The target is the flagellar secretion chaperone FliS from Litorivicinus lipolyticus.

Target sequence: MTQTNDSGVAHVTGTLAAKAYSNVNVSSQSGASKSRLILMLLDGALARMGAGEAAIQRKDFEAKATNLTRAMDITLALKASLDMESGGKLARNLKNVYDFVERTLLLVIARNDLEKLAQCRLHLNTIREGWVTVVDSELNPG

Starting minibinder sequence: MEEESEELLEEILKVFDEDDKEIVEAFKIIYNEVMENLDPEARKEVRKYVRALAEFHERTDDKEELRRKLFEVFRKLVKLGLKKGPKQ

All structures and effects on binding described here are computational predictions, plausible estimates that have not been measured.

## Round 1: I29E

Binder Ile29, in helix 2, rests against target Ala110. I29E, when placed in the starting design, favorably shifts predicted binding and is carried forward. Glu29 forms a salt bridge with target Arg111, a charge pairing that probably explains the gain. Packing also shifts: binder Phe74 gains target Met72, Leu106 and Ile109, while helix 2 loses some contact with target Leu106 and Leu107.

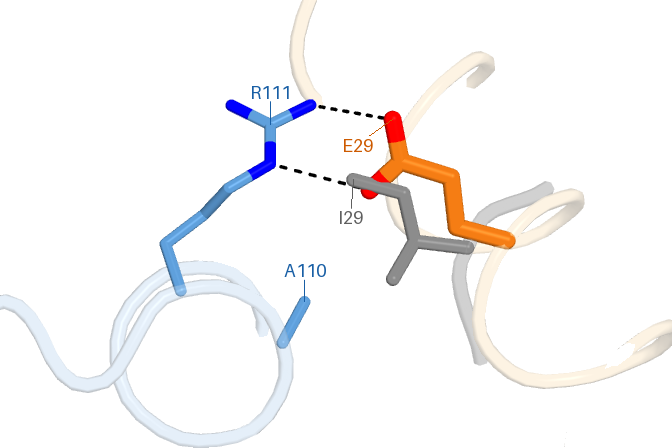
I29E beside target Ala110 and Arg111, with the old side chain gray, the new one orange and target residues blue. In every panel, a dashed line is a polar contact in that particular model; the text goes by what most predictions agree on, which may be fewer bonds.

## Round 2: R59K/F74L/Q88N

Binder Phe74, in helix 4, lies against target Met72, Leu106 and Ile109; binder Arg59 (helix 3) and Gln88 (the C-terminus) make no lasting contact. The substitutions sharply reduce predicted affinity and are dropped. No reliable complex emerges. F74L is the likeliest cause, since leucine may cover this hydrophobic patch less fully than a ring.

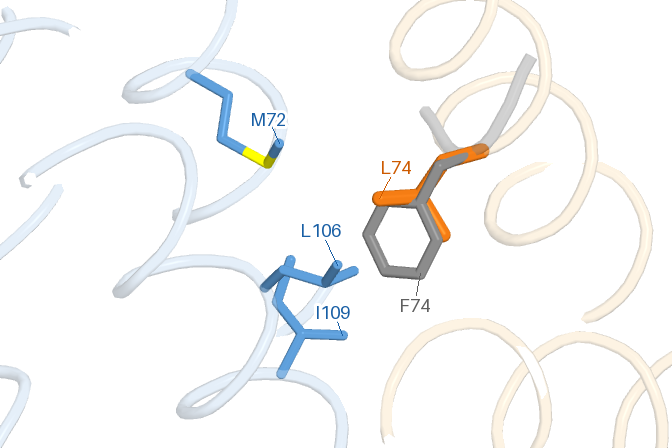
F74L with target Met72, Leu106 and Ile109.

## Round 3: D20N/R75K

Binder Asp20, in a loop, grazes target Arg103. Binder Arg75, in helix 4, packs against target Met72 and forms salt bridges with Asp73 and Glu102. The variant's predicted binding outperforms the best design so far, and both mutations are kept.

Asn20 has no stable contact. Lys75 retains target Met72 and Asp73, gives up Glu102 and adds Thr69. Binder Phe71 gains target Met72, while target Asp73 loses a salt bridge to binder Lys79 and now lies near the like-charged binder Glu72. Lysine may fit this site better, but neither mutation can be credited alone.

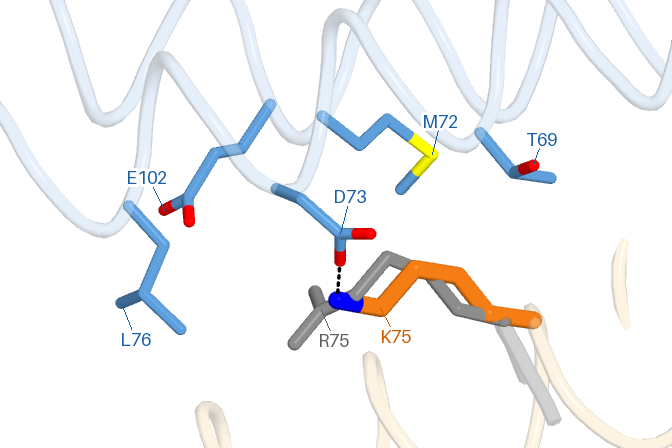
R75K with target Thr69, Met72, Asp73 and Glu102.

## Round 4: R59K

Binder Arg59, in helix 3, has no regular partner on the target. The predicted consequence of R59K is essentially preserved binding, and the mutation is not adopted. Lys59 likewise stays out of the interface, which suggests it contributed little to the loss in round 2.

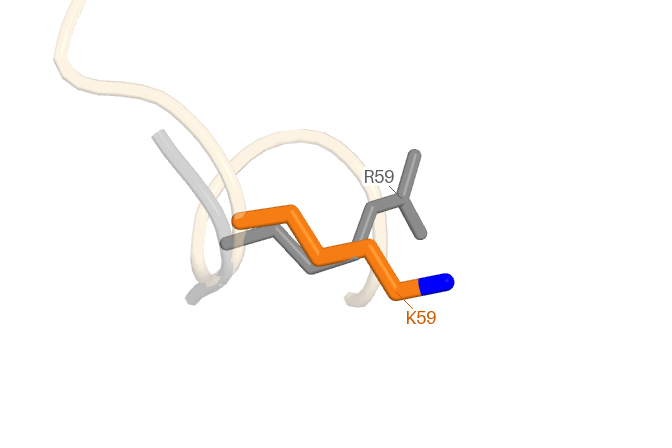
R59K, with no target residue near enough to draw.

## Round 5: I23V/E25K/E29Y

In binder helix 2, Ile23 sits against target Arg103, Leu106 and Leu107. Binder Glu25 brushes target Arg111, with which binder Glu29 forms a salt bridge. Placed in the best design so far, the mutations unfavorably shift modelled binding and are discarded. Val23 keeps the same partners and Lys25 still skims Arg111, but Tyr29 only grazes target Ala110. The lost salt bridge and the positive charge beside Arg111 are plausible causes.

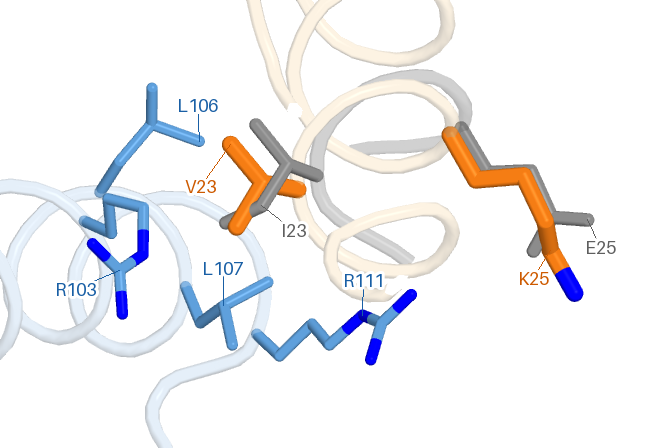
I23V/E25K with target Arg103, Leu106, Leu107 and Arg111.

## Round 6: V78F

Binder Val78, in helix 4, nestles among target Ala65, Thr69 and Ile109. The V78F substitution greatly reduces predicted affinity, so valine stays. The variant has no dependable bound arrangement. A phenyl ring is probably too bulky for the space between these helices.

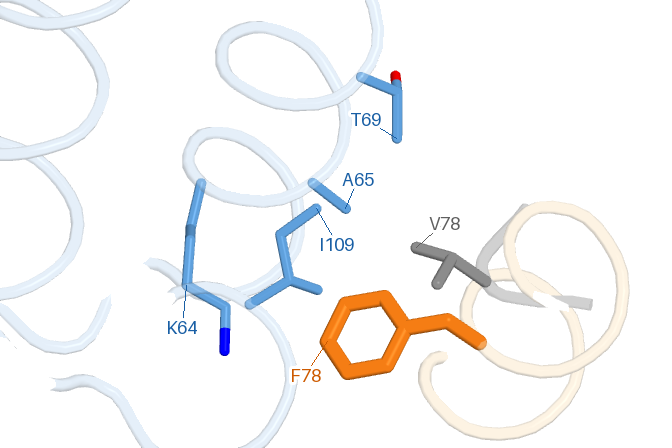
V78F with target Lys64, Ala65, Thr69 and Ile109.

## Round 7: F27L/E29G/R68D

In binder helix 2, Phe27 lightly contacts target Leu106, and Glu29 pairs with target Arg111. Binder Arg68, in helix 4, leans on target Leu76. The variant's computed binding falls far below the best design so far, which is retained. Its placement is too uncertain to assign contacts. Glycine removes a salt-bridging group and tends to destabilize helices, while Asp68 shortens the side chain and reverses its charge; either could contribute.

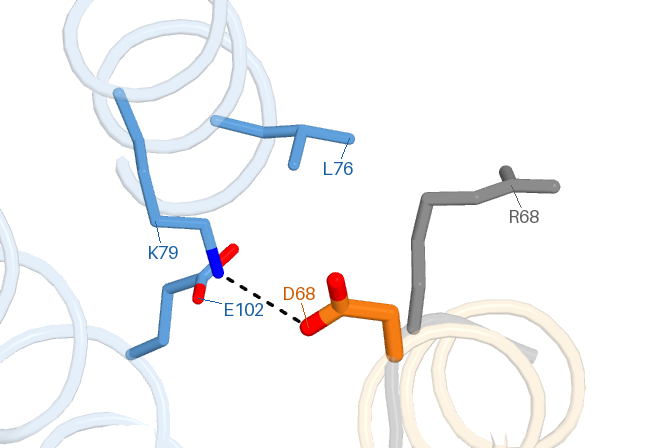
R68D with target Leu76, Lys79 and Glu102.

## Round 8: K75F

Binder Lys75 runs along target Thr69 and Met72 and forms a salt bridge with Asp73. The predicted consequence of K75F is severely weakened binding, and lysine is retained. No trustworthy complex is obtained. Phenylalanine offers nonpolar surface but cannot pair with the aspartate, which likely accounts for the loss.

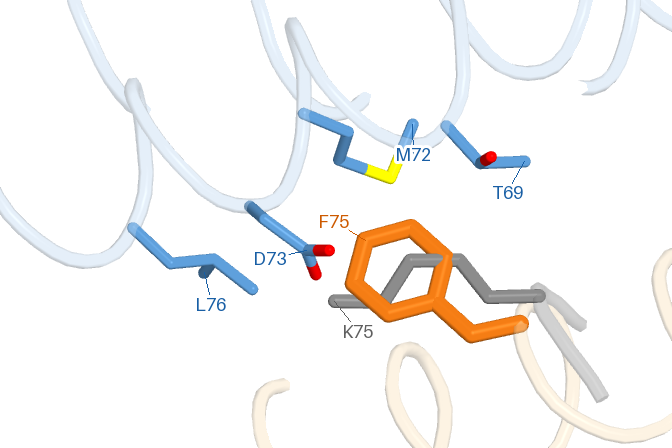
K75F with target Thr69, Met72, Asp73 and Leu76.

## Round 9: F74Y/L82Y

In binder helix 4, Phe74 now contacts target Leu106 and Ile109, and Leu82 contacts target Glu62 and Ala65. F74Y/L82Y, when placed in the best design so far, favorably shifts predicted binding and is carried forward.

Tyr74 keeps the packing and adds a hydrogen bond to the backbone of target Leu106. Tyr82 spreads over target Phe61, Lys64 and Ala65 and hydrogen-bonds to that lysine. Combining a flat ring with a hydroxyl seems to suit both sites, although their contributions are not separated.

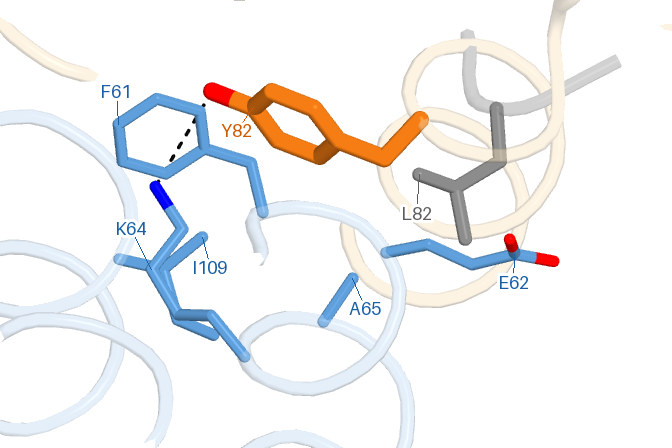
L82Y with target Phe61, Glu62, Lys64 and Ala65.

## Round 10: E64D/F71L/K76E

These positions lie in binder helix 4. Glu64 forms salt bridges with target Lys79 and Lys95 but sits near target Asp99. Binder Phe71 covers target Met72, Glu102, Arg103 and Leu106, and binder Lys76 has no lasting contact. The substitutions enhance predicted affinity and are all kept.

Asp64 retains only the Lys95 bridge, Leu71 touches only Glu102, and Glu76 remains unengaged. Binder Phe16 newly reaches target Arg103. Relief of repulsion from Asp99 may help, but with so much packing lost, the contacts do not fully explain the gain.

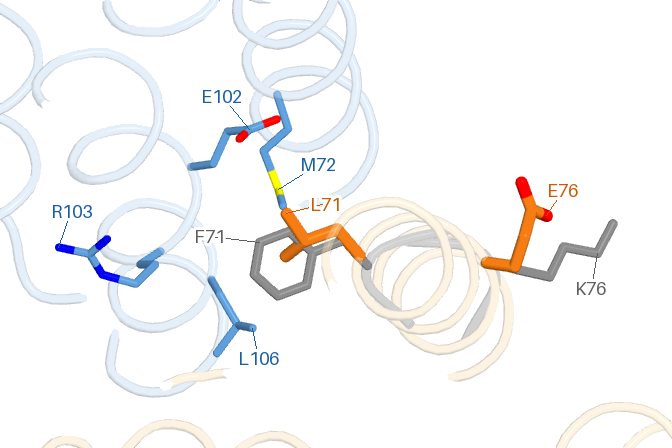
F71L/K76E with target Met72, Glu102, Arg103 and Leu106.

## Round 11: K75F

In the updated binder, Lys75 still meets target Thr69 and Met72 and pairs with Asp73. The K75F variant's predicted binding underperforms the best design so far by a wide margin, and it is set aside. Phe75 packs against Thr69 and Asp73, losing Met72 and the salt bridge. Binder Tyr74 regains target Ile109, and binder Glu72 no longer sits close to Asp73, but these changes apparently cannot offset the missing charge pair.

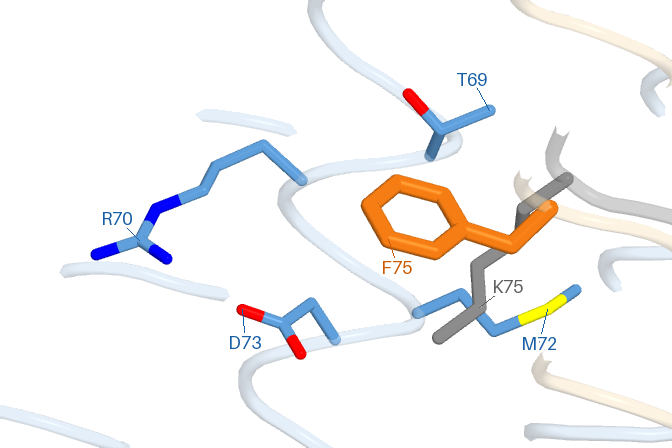
K75F with target Thr69, Arg70, Met72 and Asp73.

## Round 12: R59K/K75F/V78F

Binder Arg59 lies outside the interface, Lys75 engages target Thr69, Met72 and Asp73, and binder Val78 fits against target Ala65, Thr69 and Ile109. The computed consequence is much weaker binding, and nothing is kept. The binder cannot be placed with confidence. K75F and V78F were each damaging alone, so lost charge pairing and crowding probably both apply.

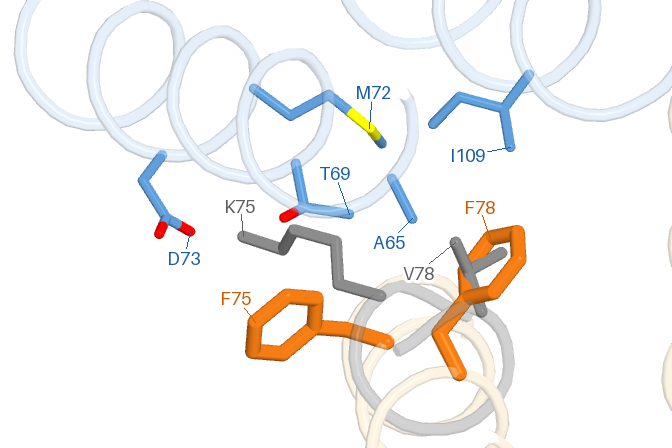
K75F/V78F laid onto the earlier design's pose, with target Ala65, Thr69, Met72, Asp73 and Ile109.

## Round 13: R51K/Y74L

Binder Arg51, in helix 3, makes no persistent contact, while Tyr74 rests on target Leu106 and hydrogen-bonds to its backbone. In the best design so far, R51K/Y74L shifts predicted binding very unfavorably and is not adopted. The bound geometry is unresolved. Suspicion falls on Y74L, which removes both ring and hydroxyl.

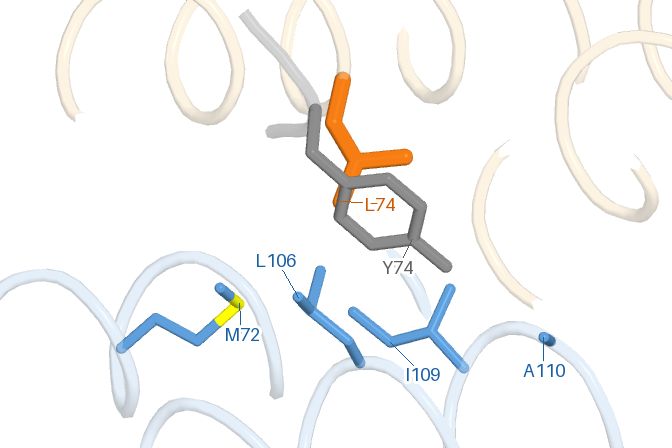
Y74L with target Met72, Leu106, Ile109 and Ala110.

## Round 14: E72L/Y74L/K87L

Binder Glu72, in helix 4, sits near the similarly charged target Asp73. Binder Tyr74 holds target Leu106, and Lys87 in the binder's tail has no steady partner. The substitutions strongly reduce modelled affinity and are dropped. No convincing complex forms. Any relief of repulsion at position 72 seems outweighed, most likely by the loss of Tyr74.

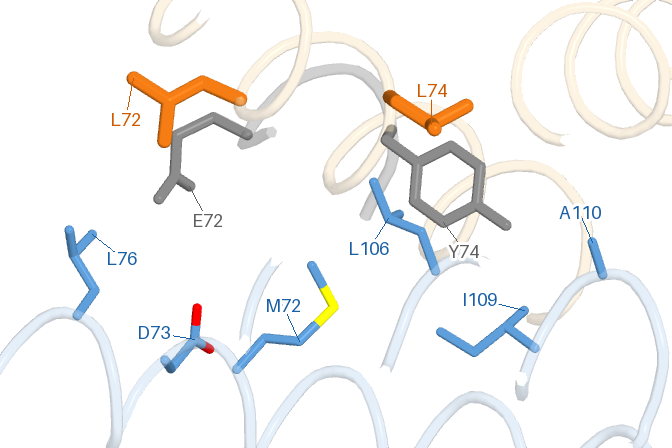
E72L/Y74L with target Met72, Asp73, Leu106 and Ile109.

## Round 15: I23Y/K75V

Binder Ile23 contacts target Arg103, Leu106 and Leu107, and binder Lys75 contacts target Thr69, Met72 and Asp73. The variant's predicted binding trails far behind the best design so far, which stands.

Tyr23 keeps only Arg103, and Val75 keeps the packing without the salt bridge. The binder also loses its Phe16 contact with target Arg103 and its Glu22 bridge to target Arg111, while binder Arg67 approaches the like-charged Arg103. Binder Ile30 and Leu71 gain target Ala110 and Met72, respectively, and the repulsion at binder Glu72 eases. Lost leucine packing and salt bridges probably dominate.

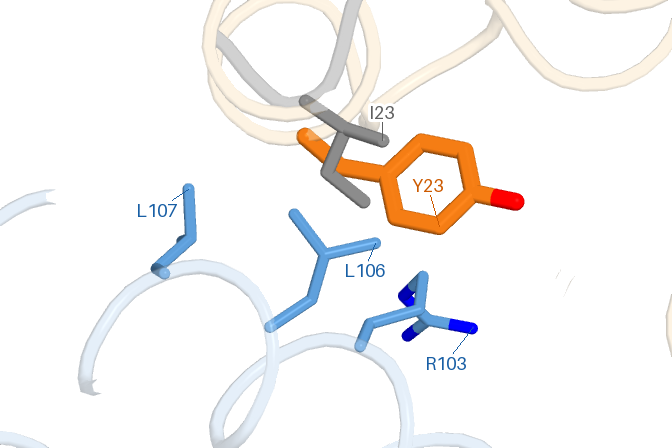
I23Y with target Arg103, Leu106 and Leu107.

## Round 16: Y74L

Binder Tyr74, which packs against target Leu106 and bonds to its backbone, is changed alone. The predicted consequence of Y74L is greatly weakened binding, so tyrosine stays. No reliable binding mode is found. This mutation is sufficient to account for rounds 13 and 14. Because phenylalanine supported the earlier complexes, losing the ring probably matters more than losing the hydroxyl.

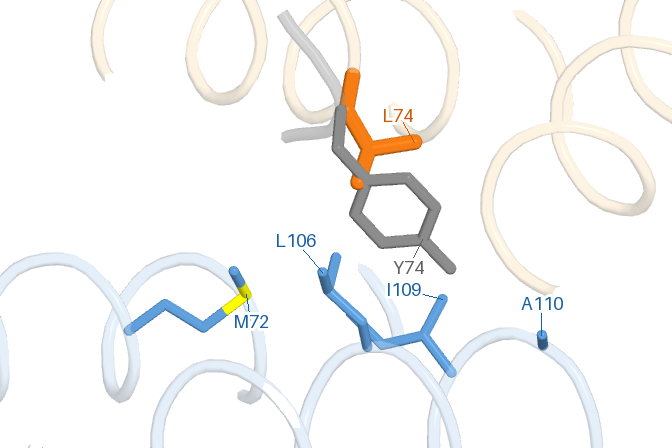
Y74L beside target Met72, Leu106, Ile109 and Ala110.

## Round 17: F16M/D64L/L71A

Binder Phe16, in helix 1, lies against target Arg103. In binder helix 4, Asp64 pairs with target Lys95, and Leu71 touches target Glu102. Placed in the best design so far, the mutations shift expected binding steeply downward and are discarded. The complex cannot be modelled with confidence. Losing a ring, a charge and nonpolar bulk could each contribute, and none is isolated.

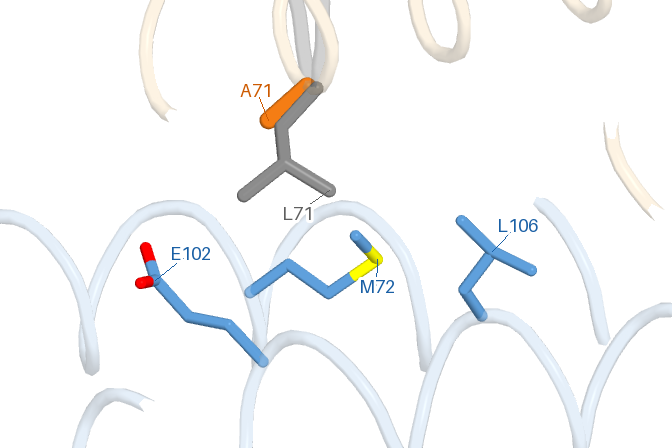
L71A laid onto the earlier design's pose, with target Met72, Glu102 and Leu106.

## Round 18: A26Y/Y82D/Q88Y

Binder Ala26, in helix 2, lies just within reach of target Leu106, Leu107, Ala110 and Arg111. Binder Tyr82 covers target Phe61, Lys64 and Ala65, and binder Gln88 has no stable contact. The substitutions drastically reduce predicted affinity and are not kept. No credible arrangement emerges. Tyr26 may crowd the target helix, and Asp82 probably cannot replace the ring's packing.

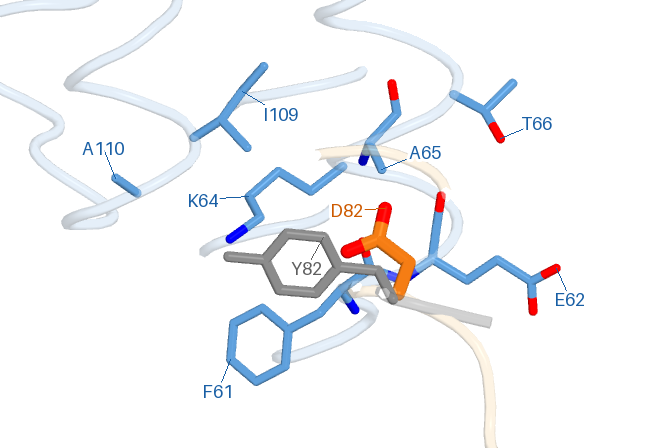
Y82D laid onto the earlier design's pose, with target Phe61, Glu62, Lys64 and Ala65.

## The best design and what the predictions favor

The best design overall comes from round 10 and carries D20N/I29E/E64D/F71L/F74Y/R75K/K76E/L82Y. Its predicted binding is far better than that of the starting design, and its interface is modelled with confidence.

Final sequence: MEEESEELLEEILKVFDEDNKEIVEAFKEIYNEVMENLDPEARKEVRKYVRALAEFHERTDDKDELRRKLLEVYKELVKLGYKKGPKQ

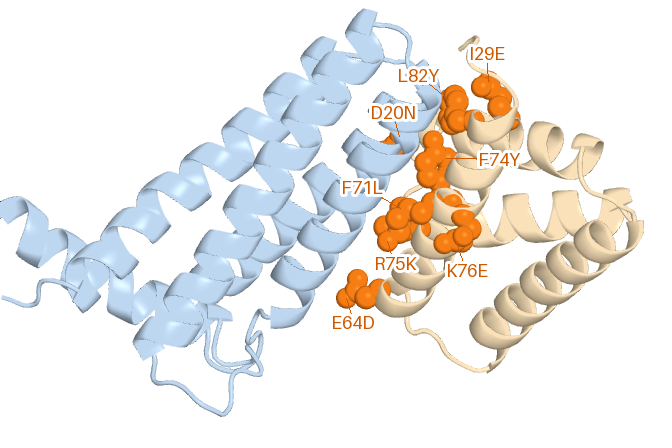
The final complex, with the target pale blue, the binder pale orange and side chains that differ from the start as orange spheres.

The predictions favor an interface carried mainly by binder helices 4 and 2. Position 74 calls for an aromatic ring against target Leu106, with tyrosine adding a backbone hydrogen bond. Position 75 favors a long, positive side chain that crosses target Met72 and pairs with Asp73. Position 78 suits a compact valine among target Ala65, Thr69 and Ile109.

Mutations tested only in groups give more tentative support to tyrosine at 82 against target Phe61 and Lys64, an aliphatic residue at 23 on target Leu106 and Leu107, and an acid at 64 facing target Lys95. Target Arg111 favors acidic neighbors, supplied by binder Glu22 and Glu29, the latter beneficial on its own. Binder Phe16, Arg68 and Leu71 add packing.

The changes most clearly predicted to weaken binding are leucine at 74 and phenylalanine at 75 or 78. Other uncharged residues at 75, and removal of the acids near target Arg111, also appear best avoided.